# Reading the interface of a nanobody and a bacterial prolyl isomerase

The target is a bacterial peptidyl-prolyl cis-trans isomerase.

Target sequence: MSLRKTSFWLITLTLAAAIVAADDNPVVVVETNFGNIRIELLPSSSPISVANFLEYVKDGFYEGTIFHRVVKGTMIQGGGFTPGLQQKKAREPIKNEARNRVKNRKGTVAMARTSGINTATAQFFINTGDNREFDHKSMDLRKFGYTVFGKVIEGMDVVELIENIKTTKRNGMRNVPSVHVVIMTVRLVD

Starting nanobody, numbered sequentially rather than by an antibody scheme: QWQLVESGGGLVQAGGSLRLSCTASGFTLSNAFVGWYRQTAGNEREWVAFISSEGRTAYADSVKGRFTISRDNAKNTVYLQMNSLKPEDTAVYYCAAQHVITGKTSWGQGTPVTVSS

The predicted pose of the binder on its target:
Amino acid sequence: MSLRKTSFWLITLTLAAAIVAADDNPVVVVETNFGNIRIELLPSSSPISVANFLEYVKDGFYEGTIFHRVVKGTMIQGGGFTPGLQQKKAREPIKNEARNRVKNRKGTVAMARTSGINTATAQFFINTGDNREFDHKSMDLRKFGYTVFGKVIEGMDVVELIENIKTTKRNGMRNVPSVHVVIMTVRLVD
Amino acid sequence: QWQLVESGGGLVQAGGSLRLSCTASGFTLSNAFVGWYRQTAGNEREWVAFISSEGRTAYADSVKGRFTISRDNAKNTVYLQMNSLKPEDTAVYYCAAQHVITGKTSWGQGTPVTVSS
Repeated sequence: MSLRKTSFWLITLTLAAAIVAADDNPVVVVETNFGNIRIELLPSSSPISVANFLEYVKDGFYEGTIFHRVVKGTMIQGGGFTPGLQQKKAREPIKNEARNRVKNRKGTVAMARTSGINTATAQFFINTGDNREFDHKSMDLRKFGYTVFGKVIEGMDVVELIENIKTTKRNGMRNVPSVHVVIMTVRLVD
Repeated sequence: QWQLVESGGGLVQAGGSLRLSCTASGFTLSNAFVGWYRQTAGNEREWVAFISSEGRTAYADSVKGRFTISRDNAKNTVYLQMNSLKPEDTAVYYCAAQHVITGKTSWGQGTPVTVSS
């Protein structure tokens, strides 16, 4: 019985078909005590930031953290602090991907960071306005911008509810919501 | 006219268990976001656990696996089951119900828990 060399090629084709992955963008749900926010992540535009965010989601890092900073007309920021305003220990910082040219517009989700360009870790913000000042303009520190890595696809009414919470100064921090806005969980949707 | 009353605190040996209750009067807890907090002398209140109106729970890292928050809407009560208690769990425990829109938080009086070594 002669072995058919064409049978070997059919096995190879089956293996190649098995490695073709679905390309739908990942979707997460940020479940808060004020309601749910559904976010489409943008791995083609922001692969480093999306991978980093999903590692925190997988670890359950965001559970019990708060939106600790709200600037009406600009953004809501969270994912780094406990209700007592203690900062959780994060992983190493990631490279800033703001050069991807995805703009900071109402409903987009971006990485928060300190003054250094490559300092983002866990914290993120949701733009509640068209924040052109957050867009990448140049390599200069003050003009480098913030990486957009997602967009709200459902629950912008929840984001706006949070945006309008009265804020106060607490533990030396400004713009702290006067009631806790708690991230109960962040879960990846199948 | 919201009132919250905690009960079930007391003295317990390390490794023991207690169940705290938080019962509301003047309003229903079934649609409220409810939290347990604890406070030691000279310190700010520390978050312990949350339960949403839909029953989703979250816990502080220090209590995960040992404490369980639950609700019984028929009794208008939220519970904190505390197992494997440690001396560092010694505190006054408070429940709080949070209004989603108004930003108002109503607190109970607190129930003391002492865990002896």

All structures and binding effects described here are predicted by computation, and none is measured in a laboratory.

## 1. Phe33Leu/Gln98Tyr

With Phe33Leu/Gln98Tyr, the starting design, our first reference, is predicted to remain by far the better binder. In the reference, Phe33 in CDR1 rests against target Asn33, Val182 and Met184, while Gln98 in CDR3 touches target Val179 and hydrogen-bonds to the backbone of target His180. The mutant has no reliable placement on the target. A bulky tyrosine may spoil that backbone bond, but the two replacements cannot be judged separately.

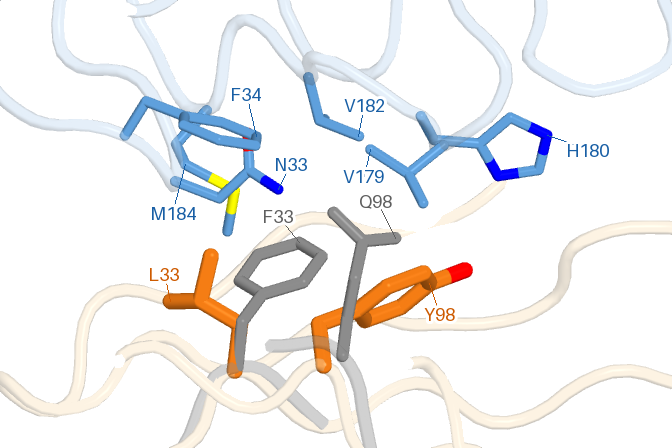
Phe33Leu/Gln98Tyr overlaid on the reference pose by target Asn33, Val179, His180 and Met184, with old side chains gray, new ones orange and target residues blue. Only one of the repeated predictions is pictured each time, with dashes for its possible hydrogen bonds; the discussion ignores those that don't recur across predictions.

## 2. Arg56Val/Gln98Leu

The modelled interface after Arg56Val/Gln98Leu is far less stable, so the reference stays. Arg56 in CDR2 forms a salt bridge with target Glu31 and lies against target Met184. Valine cannot supply that charge, nor can a leucine side chain make glutamine's hydrogen bond. Either loss could explain why no dependable pose emerges.

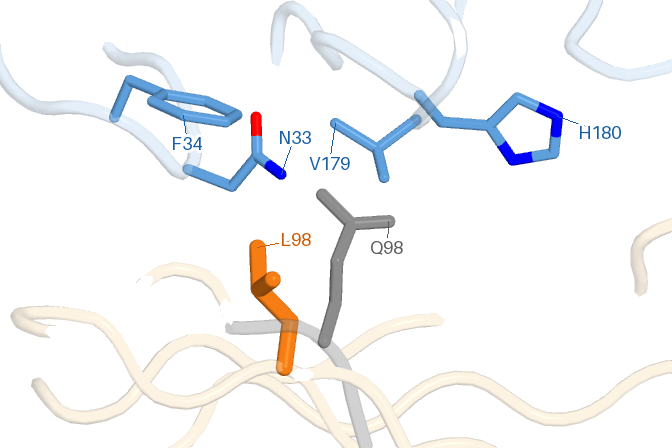
Gln98Leu overlaid on the reference pose, with target Asn33, Phe34, Val179 and His180.

## 3. Arg56Leu/Gln98Leu

Predicted affinity for the Arg56Leu/Gln98Leu mutant drops sharply, and it too is discarded. Leucine offers more hydrophobic surface than valine at binder position 56, yet the pose is again uncertain. Extra nonpolar bulk apparently cannot make up for the polar links to target Glu31 and His180.

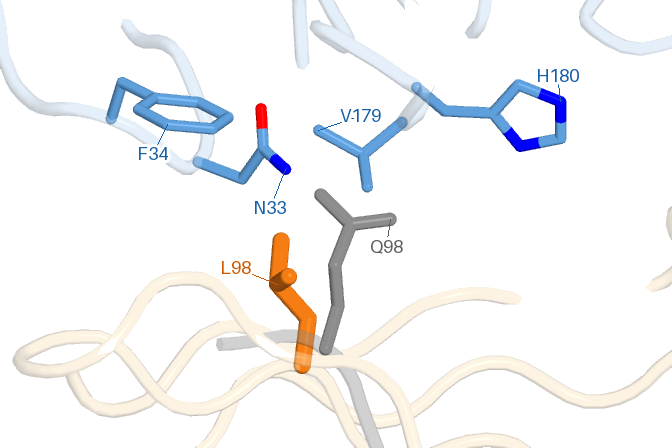
Gln98Leu from this pair, superimposed on the reference pose beside target Phe34, Val179 and His180.

## 4. Ile101Leu

The computed interaction between the target and the Ile101Leu mutant is essentially unaffected, and the reference is unchanged. Neither isomer makes a lasting target contact from this CDR3 position, which fits the neutral result. Binder Gln98 loses its contact with target Val179 at no evident cost.

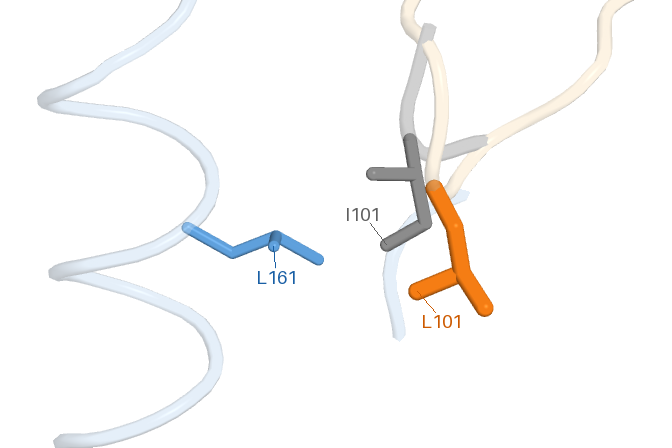
Ile101Leu shown with target Leu161.

## 5. Ala58Val/Gln98Glu

After Ala58Val/Gln98Glu, the binder is expected to gain affinity, and this mutant becomes the reference. In CDR2, Ala58 touches target Glu63 and Met184, whereas Val58 meets target Gly64 and Met184. Binder Glu98 keeps the hydrogen bond to the backbone of target His180, adds one to its side chain and packs against that residue.

Glutamate has nearly the shape of glutamine, and its carboxylate is a good acceptor for histidine's ring NH. This may outweigh the loss of a salt bridge between framework Lys64 and target Glu63, although the valine could also contribute.

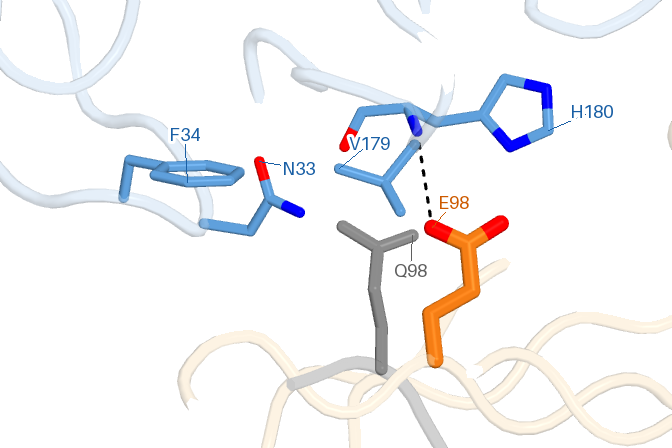
Gln98Glu among target Asn33, Phe34, Val179 and His180.

## 6. Phe33Leu/Arg56Lys

Once Phe33Leu/Arg56Lys is made, the reference is predicted to be outperformed by a wide margin, and both replacements are carried forward. Binder Lys56 preserves arginine's salt bridge to target Glu31 and its contact with target Met184. Binder Leu33 still touches target Asn33 but no longer reaches Val182 or Met184.

These contacts do not explain so large a gain. Leu33 is clearly tolerated here, however, which casts more suspicion on Tyr98 in the first mutant.

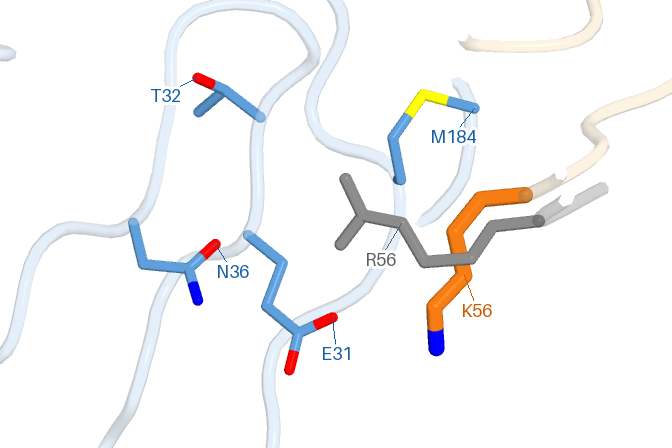
Arg56Lys with target Glu31, Thr32, Asn36 and Met184.

## 7. Gly103Leu

The modelled interface after Gly103Leu is about as stable as before, so the reference keeps glycine. Gly103 in CDR3 only grazes target Ser178 and Val179, whereas leucine settles against target Phe34 and Val179. The pairing is chemically sensible, but an added hydrophobic contact need not bring a net gain.

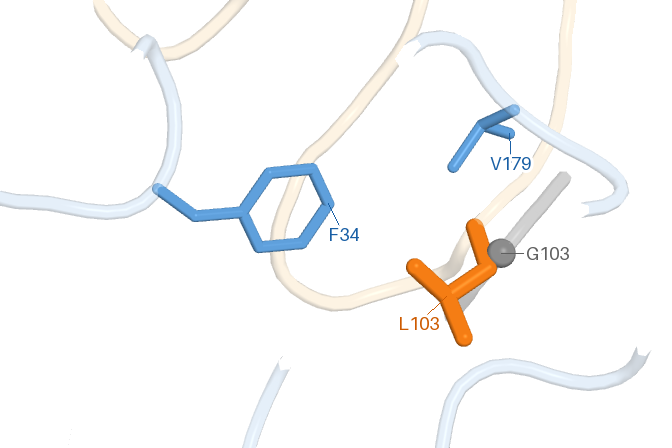
Gly103Leu beside target Phe34 and Val179.

## 8. Leu33Phe/Gly103Thr

Predicted affinity for the Leu33Phe/Gly103Thr mutant goes down, and neither replacement is kept. Binder Phe33 regains target Val182 and Met184, and binder Thr103 meets target Val179. Framework Tyr37 gains a hydrogen bond to target His180, while binder Lys56 loses touch with target Met184. The larger ring may disturb the lysine's packing, though threonine could equally be responsible.

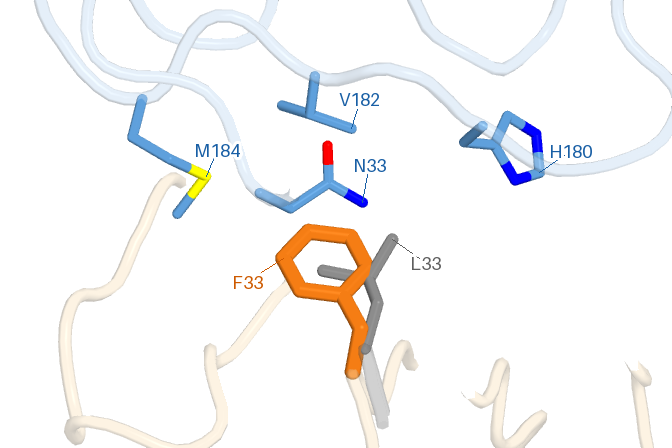
Leu33Phe with target Asn33, His180, Val182 and Met184.

## 9. Ser52Lys/Gly103Asp

The computed interaction with the Ser52Lys/Gly103Asp mutant suffers badly, leaving the reference in place. Ser52 in CDR2 only brushes target Asn33 and Met184, much as binder Gly103 brushes target Ser178 and Val179. With no trustworthy pose, the new contacts are unknown. Larger, charged side chains may crowd these spots or have to shed water beside nonpolar neighbours.

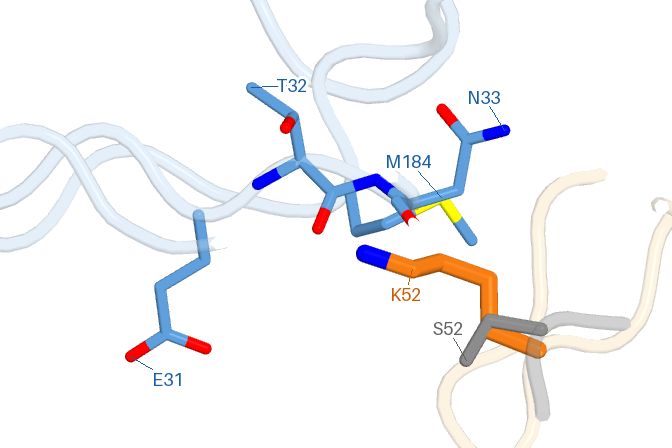
Ser52Lys overlaid on the reference pose, with target Glu31, Thr32, Asn33 and Met184.

## 10. Val58Ala/Glu98Met

Against Val58Ala/Glu98Met, the reference is predicted to bind much better and is retained. The mutant cannot be placed with confidence. Alanine trims the binder side chain that meets target Gly64 and Met184, and methionine lacks the carboxylate that bonds to target His180. Since the starting design docks with Ala58, methionine is the likelier cause.

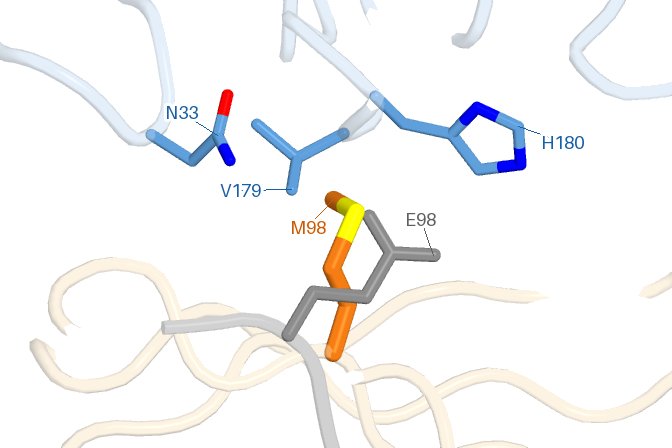
Glu98Met near target Asn33, Val179 and His180.

## 11. Val58Ala/Glu98Tyr

The interface after Val58Ala/Glu98Tyr is predicted to be far less stable, and the reference holds. Again there is no convincing pose. Tyrosine can form hydrogen bonds, but its hydroxyl sits beyond a rigid ring and probably cannot reproduce the bonds from binder Glu98 to target His180. The accompanying alanine keeps this from being a clean test.

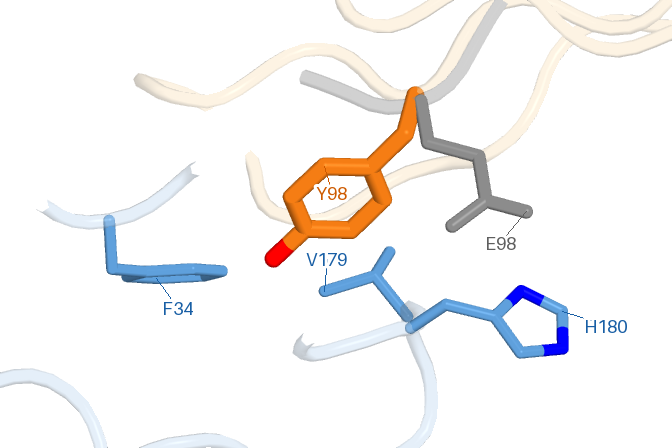
Glu98Tyr superimposed on the reference pose, with target Phe34, Val179 and His180.

## 12. Thr105Val

Predicted affinity for the Thr105Val mutant goes up, making it the new reference. This CDR3 replacement exchanges a hydroxyl for a methyl group, and both residues merely skim target Ser178 and Val179. Binder Glu98 also stops packing against target Val179. The gain belongs to this single replacement, but the contacts do not account for it.

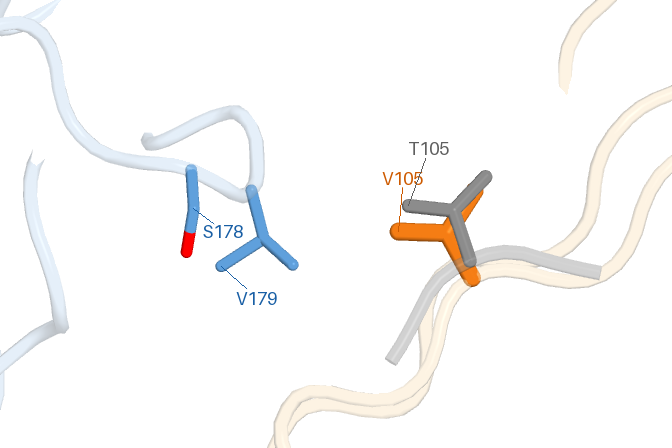
Thr105Val beside target Ser178 and Val179.

## 13. Leu33Thr/Val100Ala

The modelled interaction with the Leu33Thr/Val100Ala mutant suffers greatly, and the pair is dropped. Binder Thr33 keeps leucine's contact with target Asn33 and adds a hydrogen bond to it. Ala100 in CDR3 touches target Phe34, as valine does. Elsewhere, binder Tyr37 gains a hydrogen bond to target His180, and binder Ser52 loses the contact it has by now with target Met184.

Both replacements remove nonpolar surface. That may cost more than the new hydrogen bonds repay, since such bonds largely substitute for bonds to water.

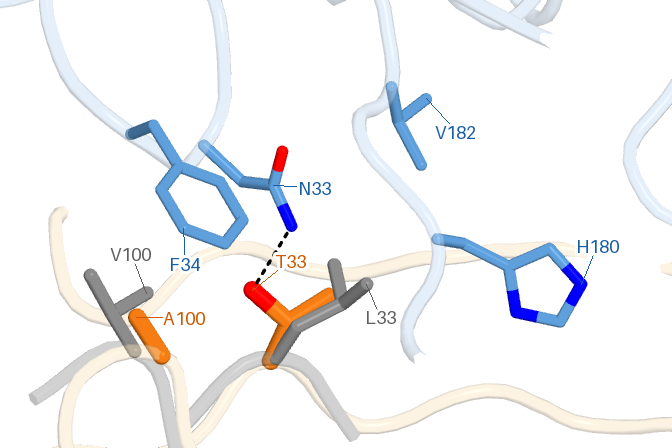
Leu33Thr/Val100Ala with target Asn33, Phe34, His180 and Val182.

## 14. Val58Leu/Glu98Gln

After Val58Leu/Glu98Gln, the binder is expected to show a large loss in affinity, so the reference stands. There, binder Val58 fits against target Glu63, Gly64 and Met184, where leucine may be too long. Glutamine may also give up the bond to the side chain of target His180. No credible pose is found, and because the starting design docks with Gln98, glutamine is unlikely to be the whole explanation.

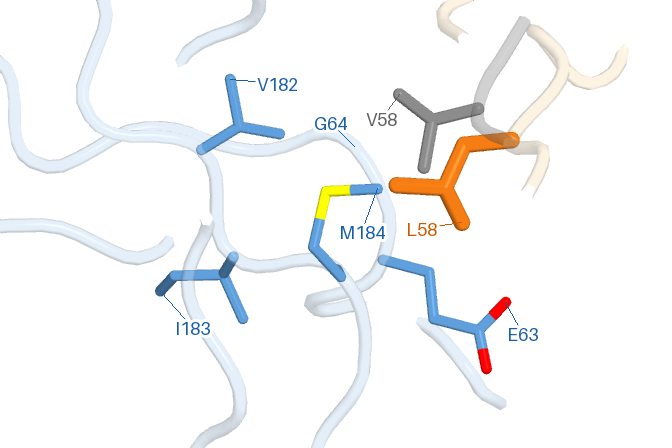
Val58Leu among target Glu63, Gly64, Val182, Ile183 and Met184.

## 15. Val100Ile/Gly103Leu

With Val100Ile/Gly103Leu, the reference is predicted to be outperformed, and the mutant takes its place. Binder Ile100 keeps valine's contact with target Phe34. Binder Leu103 lies against target Phe34 and Val179, where glycine scarcely reaches Val179, and binder Glu98 regains its own Val179 contact.

Gly103Leu alone is neutral in an earlier background, so the gain plausibly comes from isoleucine or from both side chains covering this hydrophobic patch together.

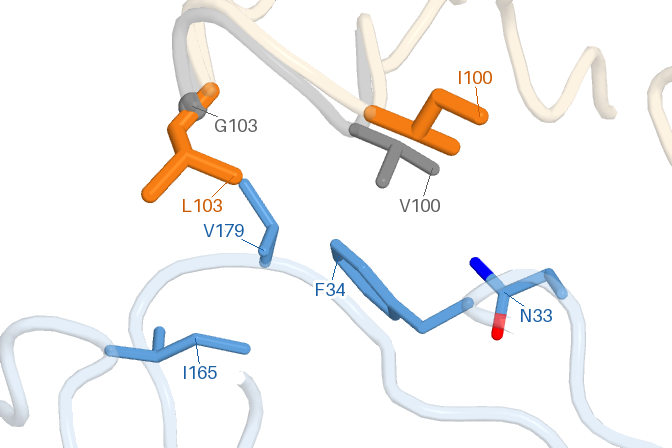
Val100Ile/Gly103Leu with target Asn33, Phe34, Ile165 and Val179.

## 16. Lys56Glu/Val58Glu

The computed interface after Lys56Glu/Val58Glu is far less stable, and the reference is kept. Binder position 56 loses target Glu31 and Met184, and position 58 loses target Gly64 and Met184. The nanobody adopts a different pose, with both glutamates against target Leu141. Binder Glu58 hydrogen-bonds to that residue's backbone but sits near the like charge of target Asp140. Repulsion from target Glu31 and Glu63 plausibly disfavors the original site.

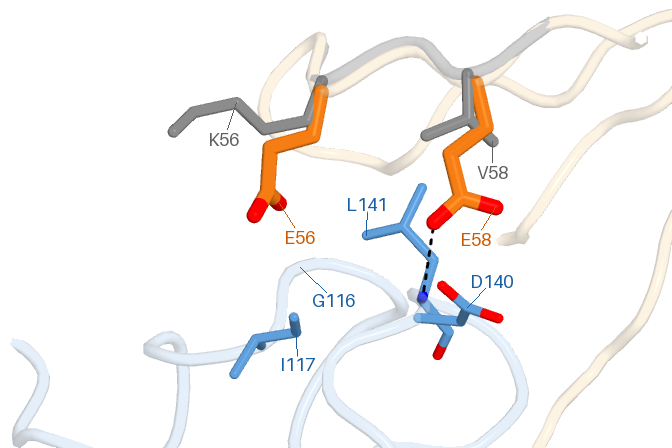
Lys56Glu/Val58Glu with the reference binder overlaid on the new pose, by target Gly116, Ile117, Asp140 and Leu141.

## What the target wants from a binder

The best design overall is mutant 15, which is predicted to bind far better than the start and has a confidently modelled interface. It carries Phe33Leu/Arg56Lys/Ala58Val/Gln98Glu/Val100Ile/Gly103Leu/Thr105Val.

Final sequence: QWQLVESGGGLVQAGGSLRLSCTASGFTLSNALVGWYRQTAGNEREWVAFISSEGKTVYADSVKGRFTISRDNAKNTVYLQMNSLKPEDTAVYYCAAEHIITLKVSWGQGTPVTVSS

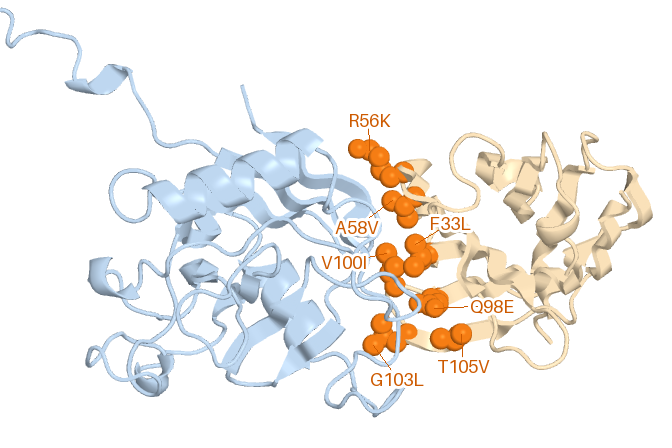
The whole final complex, with the target pale blue, the binder pale orange and side chains that differ from the start as orange spheres.

The predictions favor two polar anchors on the binder: a positive residue at 56, lysine in the best design, for target Glu31, and glutamate at 98 for the backbone and side chain of target His180.

Around these anchors they favor aliphatic side chains of moderate size. Binder Leu33 meets target Asn33, binder Val58 fits against target Gly64 and Met184, and binder Ile100 and Leu103 together cover target Phe34 and Val179. Valine is preferred to threonine at binder position 105, for reasons that remain unclear. Among unchanged binder residues, Trp47 and Phe50 rest on target Pro83, Phe50 also reaches target His180 and Val182, and Ser52 touches target Met184.

The predictions argue against hydrophobic or aromatic residues at binder position 98, removing the positive charge at 56, and longer or acidic residues at 58. They also disfavor adding charges at 52 and 103 together, or shrinking 33 and 100 together. All these warnings come from paired replacements, so the blame on any one position is an inference.